An arginine on a strand near the C-terminus of the target, a DUF5675 domain-containing protein from Bacteroidales, was the most distinctive residue of this site. In the starting model, a nanobody (VHH) gathered acidic, aromatic and aliphatic side chains around it. The rest of the site was mostly strands, with other arginines set among exposed hydrophobic residues.

Target sequence: MRLTLVRTYRQGGYTSGVLFAGEEMMAHTLEPPWRNLRMERKVKGQTAIPEGIYRVVLAPSTRFGRKMPRLLDVPGFKAILMHWGNTVADTQGCILVGRRDKNGTLRASRRTFEKLYQRLRQAEEAEDSVRLIVQ

Starting nanobody: QVQLVETGGGLVQPGGSLKLSCAASGSIFRIIEVGWYRQAPGKQRELVATMISSGGPYSEDSVKGRFTISRDNAKNTVYLQMNSLKPEDTAVYYCNAFIYQSGVRDYWGQGTQVTVSS

Computed backbone of the complex, before any changes:
Amino acid sequence: MRLTLVRTYRQGGYTSGVLFAGEEMMAHTLEPPWRNLRMERKVKGQTAIPEGIYRVVLAPSTRFGRKMPRLLDVPGFKAILMHWGNTVADTQGCILVGRRDKNGTLRASRRTFEKLYQRLRQAEEAEDSVRLIVQ
Amino acid sequence: QVQLVETGGGLVQPGGSLKLSCAASGSIFRIIEVGWYRQAPGKQRELVATMISSGGPYSEDSVKGRFTISRDNAKNTVYLQMNSLKPEDTAVYYCNAFIYQSGVRDYWGQGTQVTVSS
Repeated sequence: MRLTLVRTYRQGGYTSGVLFAGEEMMAHTLEPPWRNLRMERKVKGQTAIPEGIYRVVLAPSTRFGRKMPRLLDVPGFKAILMHWGNTVADTQGCILVGRRDKNGTLRASRRTFEKLYQRLRQAEEAEDSVRLIVQ
Repeated sequence: QVQLVETGGGLVQPGGSLKLSCAASGSIFRIIEVGWYRQAPGKQRELVATMISSGGPYSEDSVKGRFTISRDNAKNTVYLQMNSLKPEDTAVYYCNAFIYQSGVRDYWGQGTQVTVSS
């Protein structure tokens, strides 16, 4: 299964994007501010993850009390999840999913997340490995 | 439109090597990911190895250490170096380009046959 995060806005205090599953649009996304990590240092809790291809697994999260989509082997980051949230204050590096409400905010994030989660469950049951392309 | 042409397939003995090439041509696009898939008879097409424009390679565990994806941007060409070939690597190998415009879209080559047999 191929997930693709296309970042469409990288200015100011947040990063916005669109998440695709194959060719299907699944969600809008929100992340911390984007930084060119080749040229500057990461700011803890204030930095979007680097571009790359990451394997995604459903793994237990003590924070959420359930299995959550986790990105593996993110350089310089730990415990990066995809989860619900409405504003950039709800993330320190994780990818928030939802429907774009205003610039820099999401709505219906839990409902949007549960749709994504069911697609990831289906991929896991089919033994179809999941990769996320982050642009 | 994007056109992809694979070359370099053929018959090889177990333990041998091949280098596949995929030449890309067509209109300017934002390429998200390029790479290689394969399909054995009676099986679904499966991912082999891909990379993004920033150079981050990704490969499946079944080919790690044996297959290496690379890119020559000057020639708009992506390569798959295949070493230590096994009979289970026998398949049609397809070049893929995944492109963003107003949405996302896959482009596929016609495929090249790789046969590993004594």

Every structure here was predicted, and every effect was computed from the predicted interface rather than measured. Residues are numbered sequentially along each chain, not by an antibody scheme.

That arginine, Arg131, formed a salt bridge with the binder's Glu33, hydrogen-bonded to its Tyr37, and lay against its Leu47 and Tyr58. To one side, CDR2 covered the target's Gly52, Ile53 and Arg55. To the other, CDR3 spread over the target's Arg2, Thr4, Val6, Phe20, Gly22 and Glu23. The starting nanobody was the first incumbent, and each mutant was made from whichever design was best at the time.

F98Y, in CDR3, was predicted to be harmful. The binder's Phe98 had rested against the target's Arg2, Thr4 and Gly22. Tyrosine adds only a hydroxyl, which needs room and a polar partner, but the mutant could not be placed reliably on the target, so there were no new contacts to explain the loss. Phenylalanine stayed.

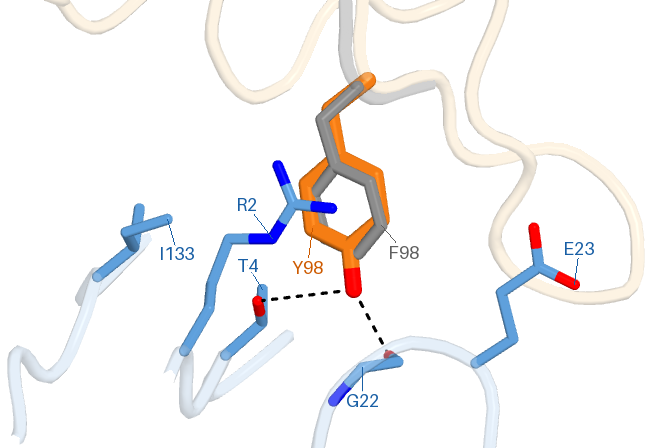
F98Y is shown with the old side chain in gray, the new one in orange, and target residues including Arg2, Thr4 and Gly22 in blue. Each close-up shows one of several predicted models, with close polar atoms joined by dashes; the discussion ignores those that don't recur across predictions.

With Y58M, in CDR2, predicted affinity was much lower. The binder's Tyr58 had been doing two jobs, packing against the target's Ile53 and Arg131 while hydrogen-bonding to Arg55. No trustworthy binding geometry emerged for the mutant. Methionine is hydrophobic but flexible, and it probably could not stand in for a flat ring with a polar tip.

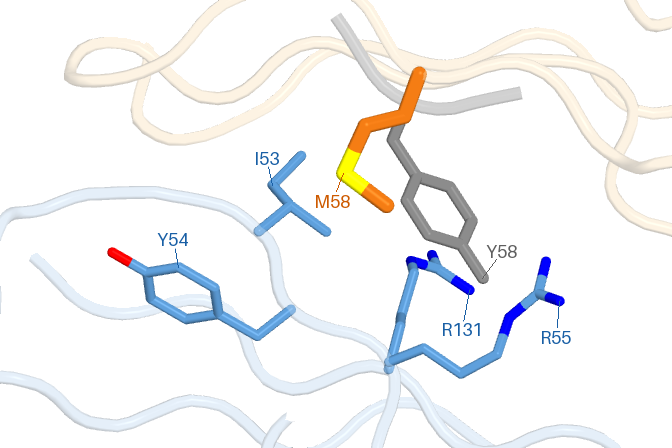
Y58M is overlaid on the incumbent's pose beside the target's Ile53, Arg55 and Arg131.

Y58N, at the same position, was predicted to be very harmful, and it too left the binding mode uncertain. Asparagine can make hydrogen bonds, but it is much shorter than tyrosine and has little surface to offer the target's Ile53 and Arg131. Taken with the methionine result, this suggested that neither polarity nor hydrophobicity was enough without the ring's size and shape.

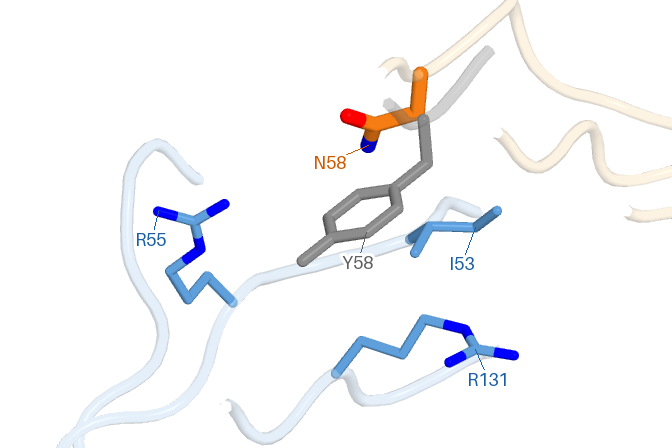
Y58N is superposed on the incumbent's pose, with the target's Ile53, Arg55 and Arg131.

The CDR1 mutation I32L lowered predicted affinity sharply. The binder's Ile32 had nestled against the target's Thr4, Ile133 and Gln135, with a backbone hydrogen bond to Gln135. Leucine has the same atoms but branches one carbon farther out. The fit, or the loop's conformation, may have depended on branching close to the backbone, although the mutant gave no dependable complex in which to check that.

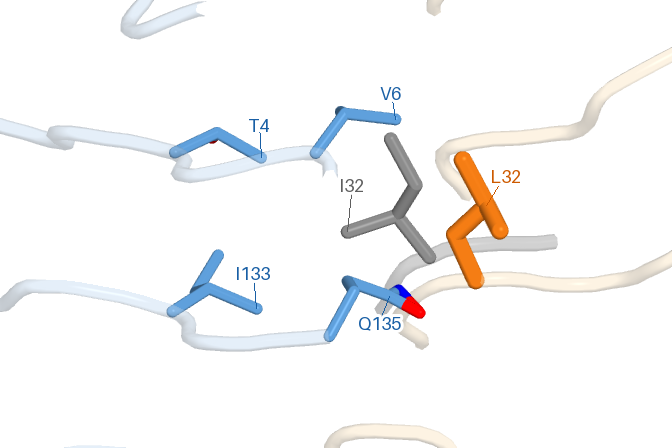
I32L is placed in the incumbent's pose near the target's Thr4, Val6, Ile133 and Gln135.

For G56Q, in CDR2, predicted affinity was much higher. The binder's Gly56 had made no consistent contact, whereas glutamine lay against the target's Gly52 and Ile53 and hydrogen-bonded to the Ile53 backbone. Exposed backbone is a good partner for an amide, since it is polar and moves less than most side chains, and this likely helped anchor the loop. Elsewhere, the binder's Ile52 gained contact with the target's Ile133, while the backbone hydrogen bond from binder Ile32 to target Gln135 disappeared. This mutant became the incumbent, and Gln56 was carried forward.

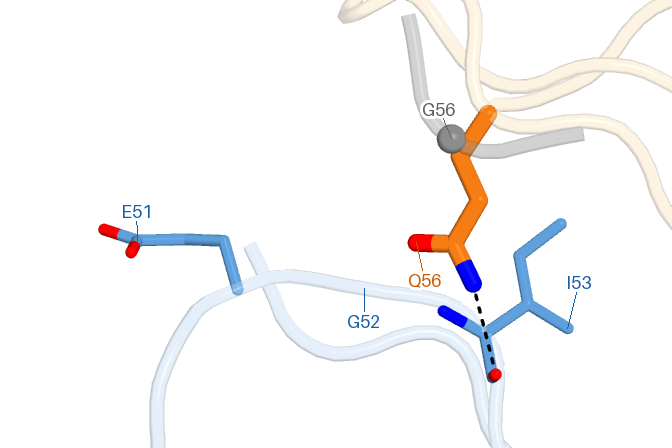
G56Q is shown alongside the target's Glu51, Gly52 and Ile53.

Made on that new background, Y58D was predicted to be strongly harmful. The binder's tyrosine had still been touching the target's Ile53 and Arg131 and bonding to Arg55, and with aspartate the model found no convincing placement. An acid between arginines looks attractive on paper, but this short side chain presumably could not recover through charge what the ring had supplied through packing.

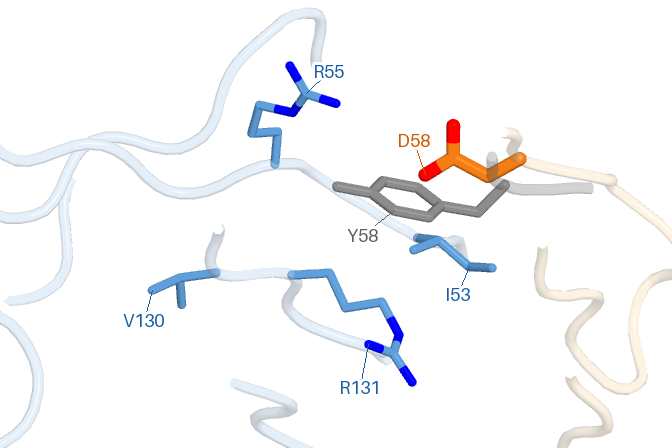
Y58D is overlaid on the incumbent's pose among the target's Ile53, Arg55, Val130 and Arg131.

T50D, also in CDR2, gave a far lower predicted affinity. The binder's Thr50 had only grazed the target's Ile53 and Arg131, and the mutant's position on the target was unresolved, so the contacts did not account for the drop. One possibility is that a carboxylate in this spot would have to shed water without finding a well-aligned salt bridge.

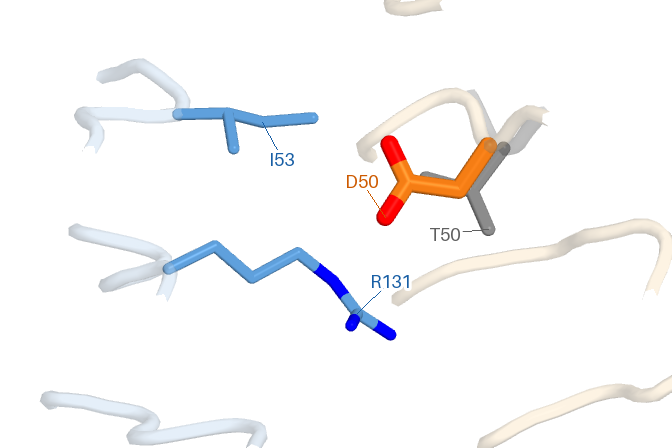
T50D is set into the incumbent's pose next to the target's Ile53 and Arg131.

In CDR3, V104P was predicted to be helpful. The binder's Val104 had touched the target's Phe20 and Glu23, and proline kept only the Phe20 contact. However, the binder's Tyr100 now reached Phe20 too, and its Glu33 regained a salt bridge to the target's Arg2 seen in the starting model, while its Phe98 lost touch with the target's Thr4. Proline sits well against aromatic rings and restricts the backbone, so it may have held the loop in a favorable shape. The incumbent now carried both G56Q and V104P.

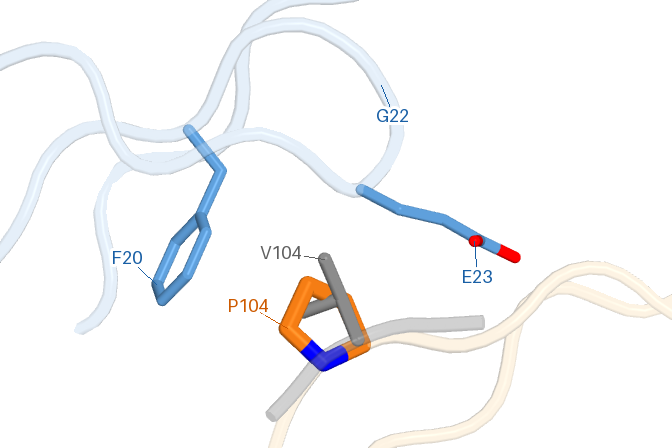
V104P is shown with the target's Phe20, Gly22 and Glu23.

F98Y, repeated on this double mutant, was predicted to be harmless, with computed affinity about unchanged. The binder's Phe98 had been contacting the target's Arg2 and Gly22. Tyrosine kept both, reached Thr4, and hydrogen-bonded to Thr4 and the Gly22 backbone. Those bonds perhaps only repaid the cost of taking the hydroxyl out of water. The incumbent kept Phe98, but the contrast with the earlier F98Y showed that a mutation's predicted effect could depend on its background.

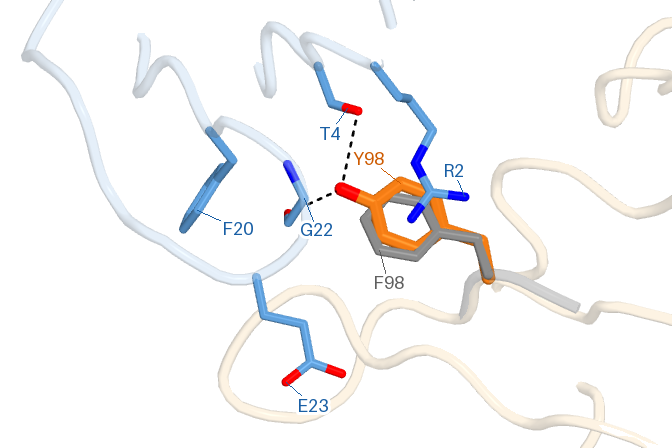
F98Y is shown amid the target's Arg2, Thr4, Phe20, Gly22 and Glu23.

Predicted affinity fell steeply with D106I, farther along CDR3. The binder's Asp106 had formed a salt bridge with the target's Arg2 while sitting close to the like-charged Glu23. Isoleucine removed that repulsion, kept the backbone hydrogen bond to Glu23, and packed against Gly22 and Glu23, but it gave up the salt bridge. Packing also loosened between binder Ile32 and target Ile133 and between binder Gln56 and target Ile53, and binder Phe98 traded the target's Gly22 for Thr4. The charge pair was apparently worth more than the new nonpolar contact.

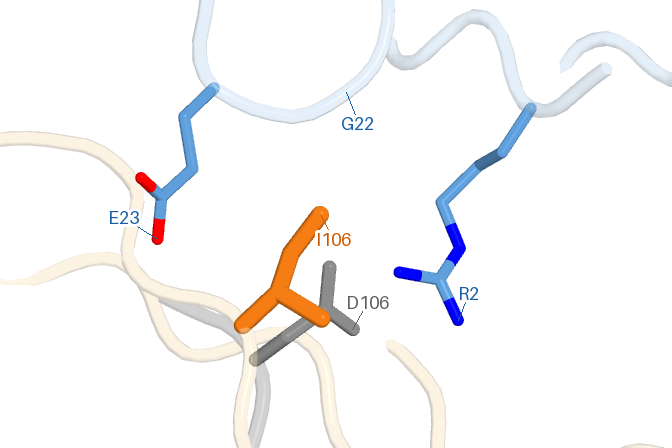
D106I is shown beside the target's Arg2, Gly22 and Glu23.

F98L was predicted to be harmful. Leucine still touched the target's Arg2 but no longer reached Gly22, and the salt bridge between the binder's Glu33 and Arg2 was lost as well. Since tyrosine had been tolerated on this same background, a broad aromatic ring probably filled the space better and may have helped position the arginine.

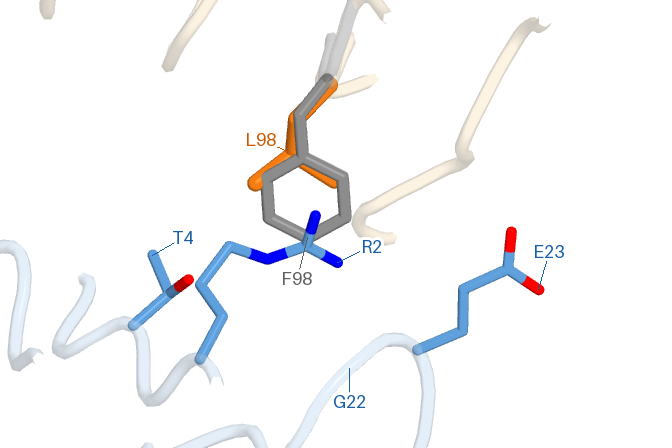
F98L is shown against the target's Arg2, Thr4, Gly22 and Glu23.

Back in CDR2, Y58R left predicted affinity far lower. In this incumbent, Tyr58 packed against the target's Ile53, Arg55 and Arg131. Arginine lost that packing and put a positive charge near Arg55, where repulsion was likely. The damage extended to the binder's Leu47, which came away from the target's Arg131, and to its Gln56 and Glu60, which lost their respective hydrogen bonds to the target's Ile53 backbone and Ser129.

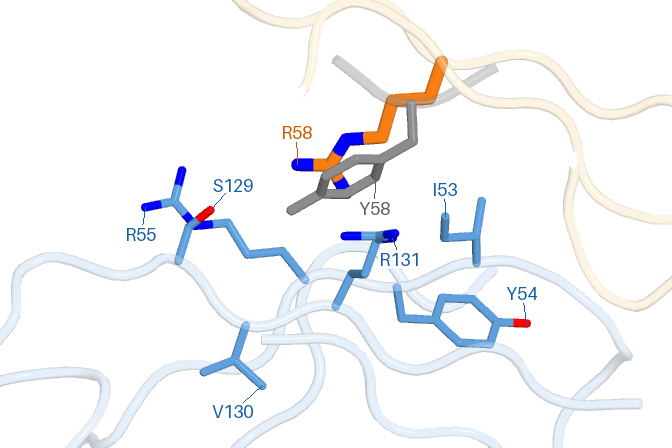
Y58R is shown with target residues including Ile53, Arg55, Ser129 and Arg131.

The CDR3 mutation P104D was predicted to be very harmful. The binder's Pro104 had leaned on the target's Phe20, and the aspartate mutant could not be docked with any certainty. Valine and proline had both offered that ring a nonpolar surface. A carboxylate would suit it poorly and might also be repelled by the target's nearby Glu23.

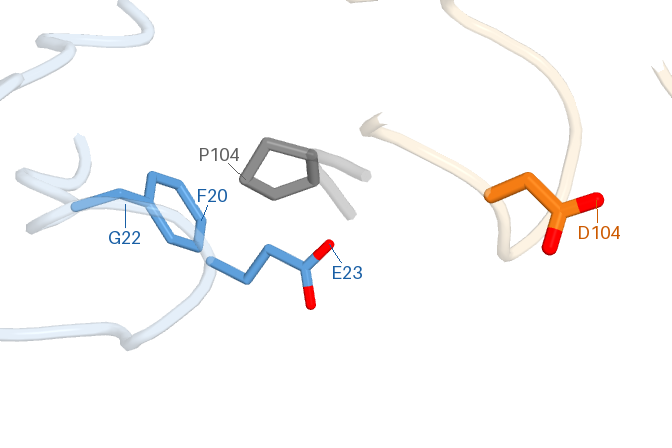
P104D is superposed on the incumbent's pose by the target's Phe20, Gly22 and Glu23.

With Q56W, predicted affinity was much lower. Tryptophan spread across the target's Glu51, Gly52, Ile53, Tyr54 and Pro75, a wider footprint than glutamine's, but it did not make the hydrogen bond to the Ile53 backbone. The binder's Glu33 also lost its salt bridge to the target's Arg2. A well-placed polar bond seemed to matter more here than the amount of surface covered.

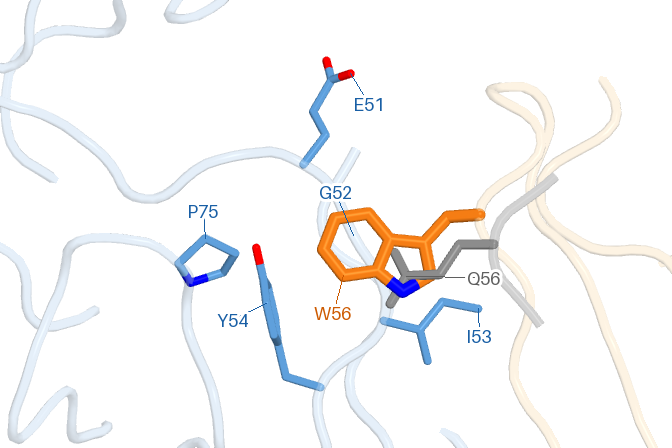
Q56W is shown with the target's Glu51, Gly52, Ile53, Tyr54 and Pro75.

Q56G, which restored the original residue, was predicted to be strongly harmful. Glycine lost both the packing and the hydrogen bond at the target's Ile53, and the binder's Ile52 withdrew from the target's Ile133. This mirrored the earlier gain and indicated that the glutamine still mattered with Pro104 in place.

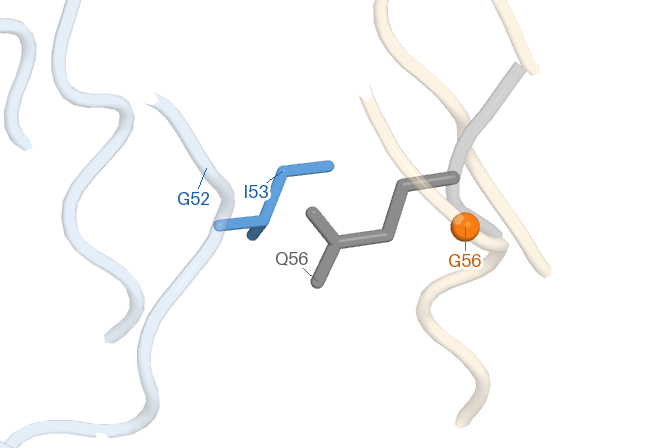
Q56G is shown next to the target's Gly52 and Ile53.

The best design overall was therefore the double mutant carrying G56Q and V104P. Its interface was modelled with confidence, and its predicted affinity was much higher than that of the starting nanobody.

Final nanobody: QVQLVETGGGLVQPGGSLKLSCAASGSIFRIIEVGWYRQAPGKQRELVATMISSGQPYSEDSVKGRFTISRDNAKNTVYLQMNSLKPEDTAVYYCNAFIYQSGPRDYWGQGTQVTVSS

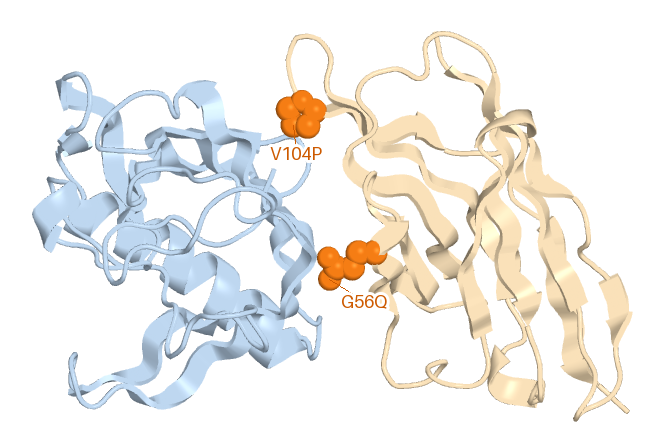
The whole final complex is shown with the target in pale blue, the binder in pale orange, and the side chains changed by G56Q and V104P as orange spheres.

Around the target's Ile53, Arg55 and Arg131, the predictions favored a binder with glutamine at 56 to bond to exposed backbone and tyrosine at 58 to pack against the side chains. They preferred isoleucine to leucine at binder position 32, facing the target's Thr4, Ile133 and Gln135. In CDR3 they favored an aromatic ring at 98, with phenylalanine the safer choice, a compact nonpolar proline at 104 against the target's Phe20, and aspartate at 106 to pair with the target's Arg2. The binder's Glu33, Tyr37 and Asp61 also engaged the target's arginines, though no mutation tested them. The predictions argued against acids at binder positions 50, 58 and 104, a positive charge or other non-aromatic residue at 58, glycine at 56, and any exchange of the polar anchors at 56 and 106 for hydrophobic bulk.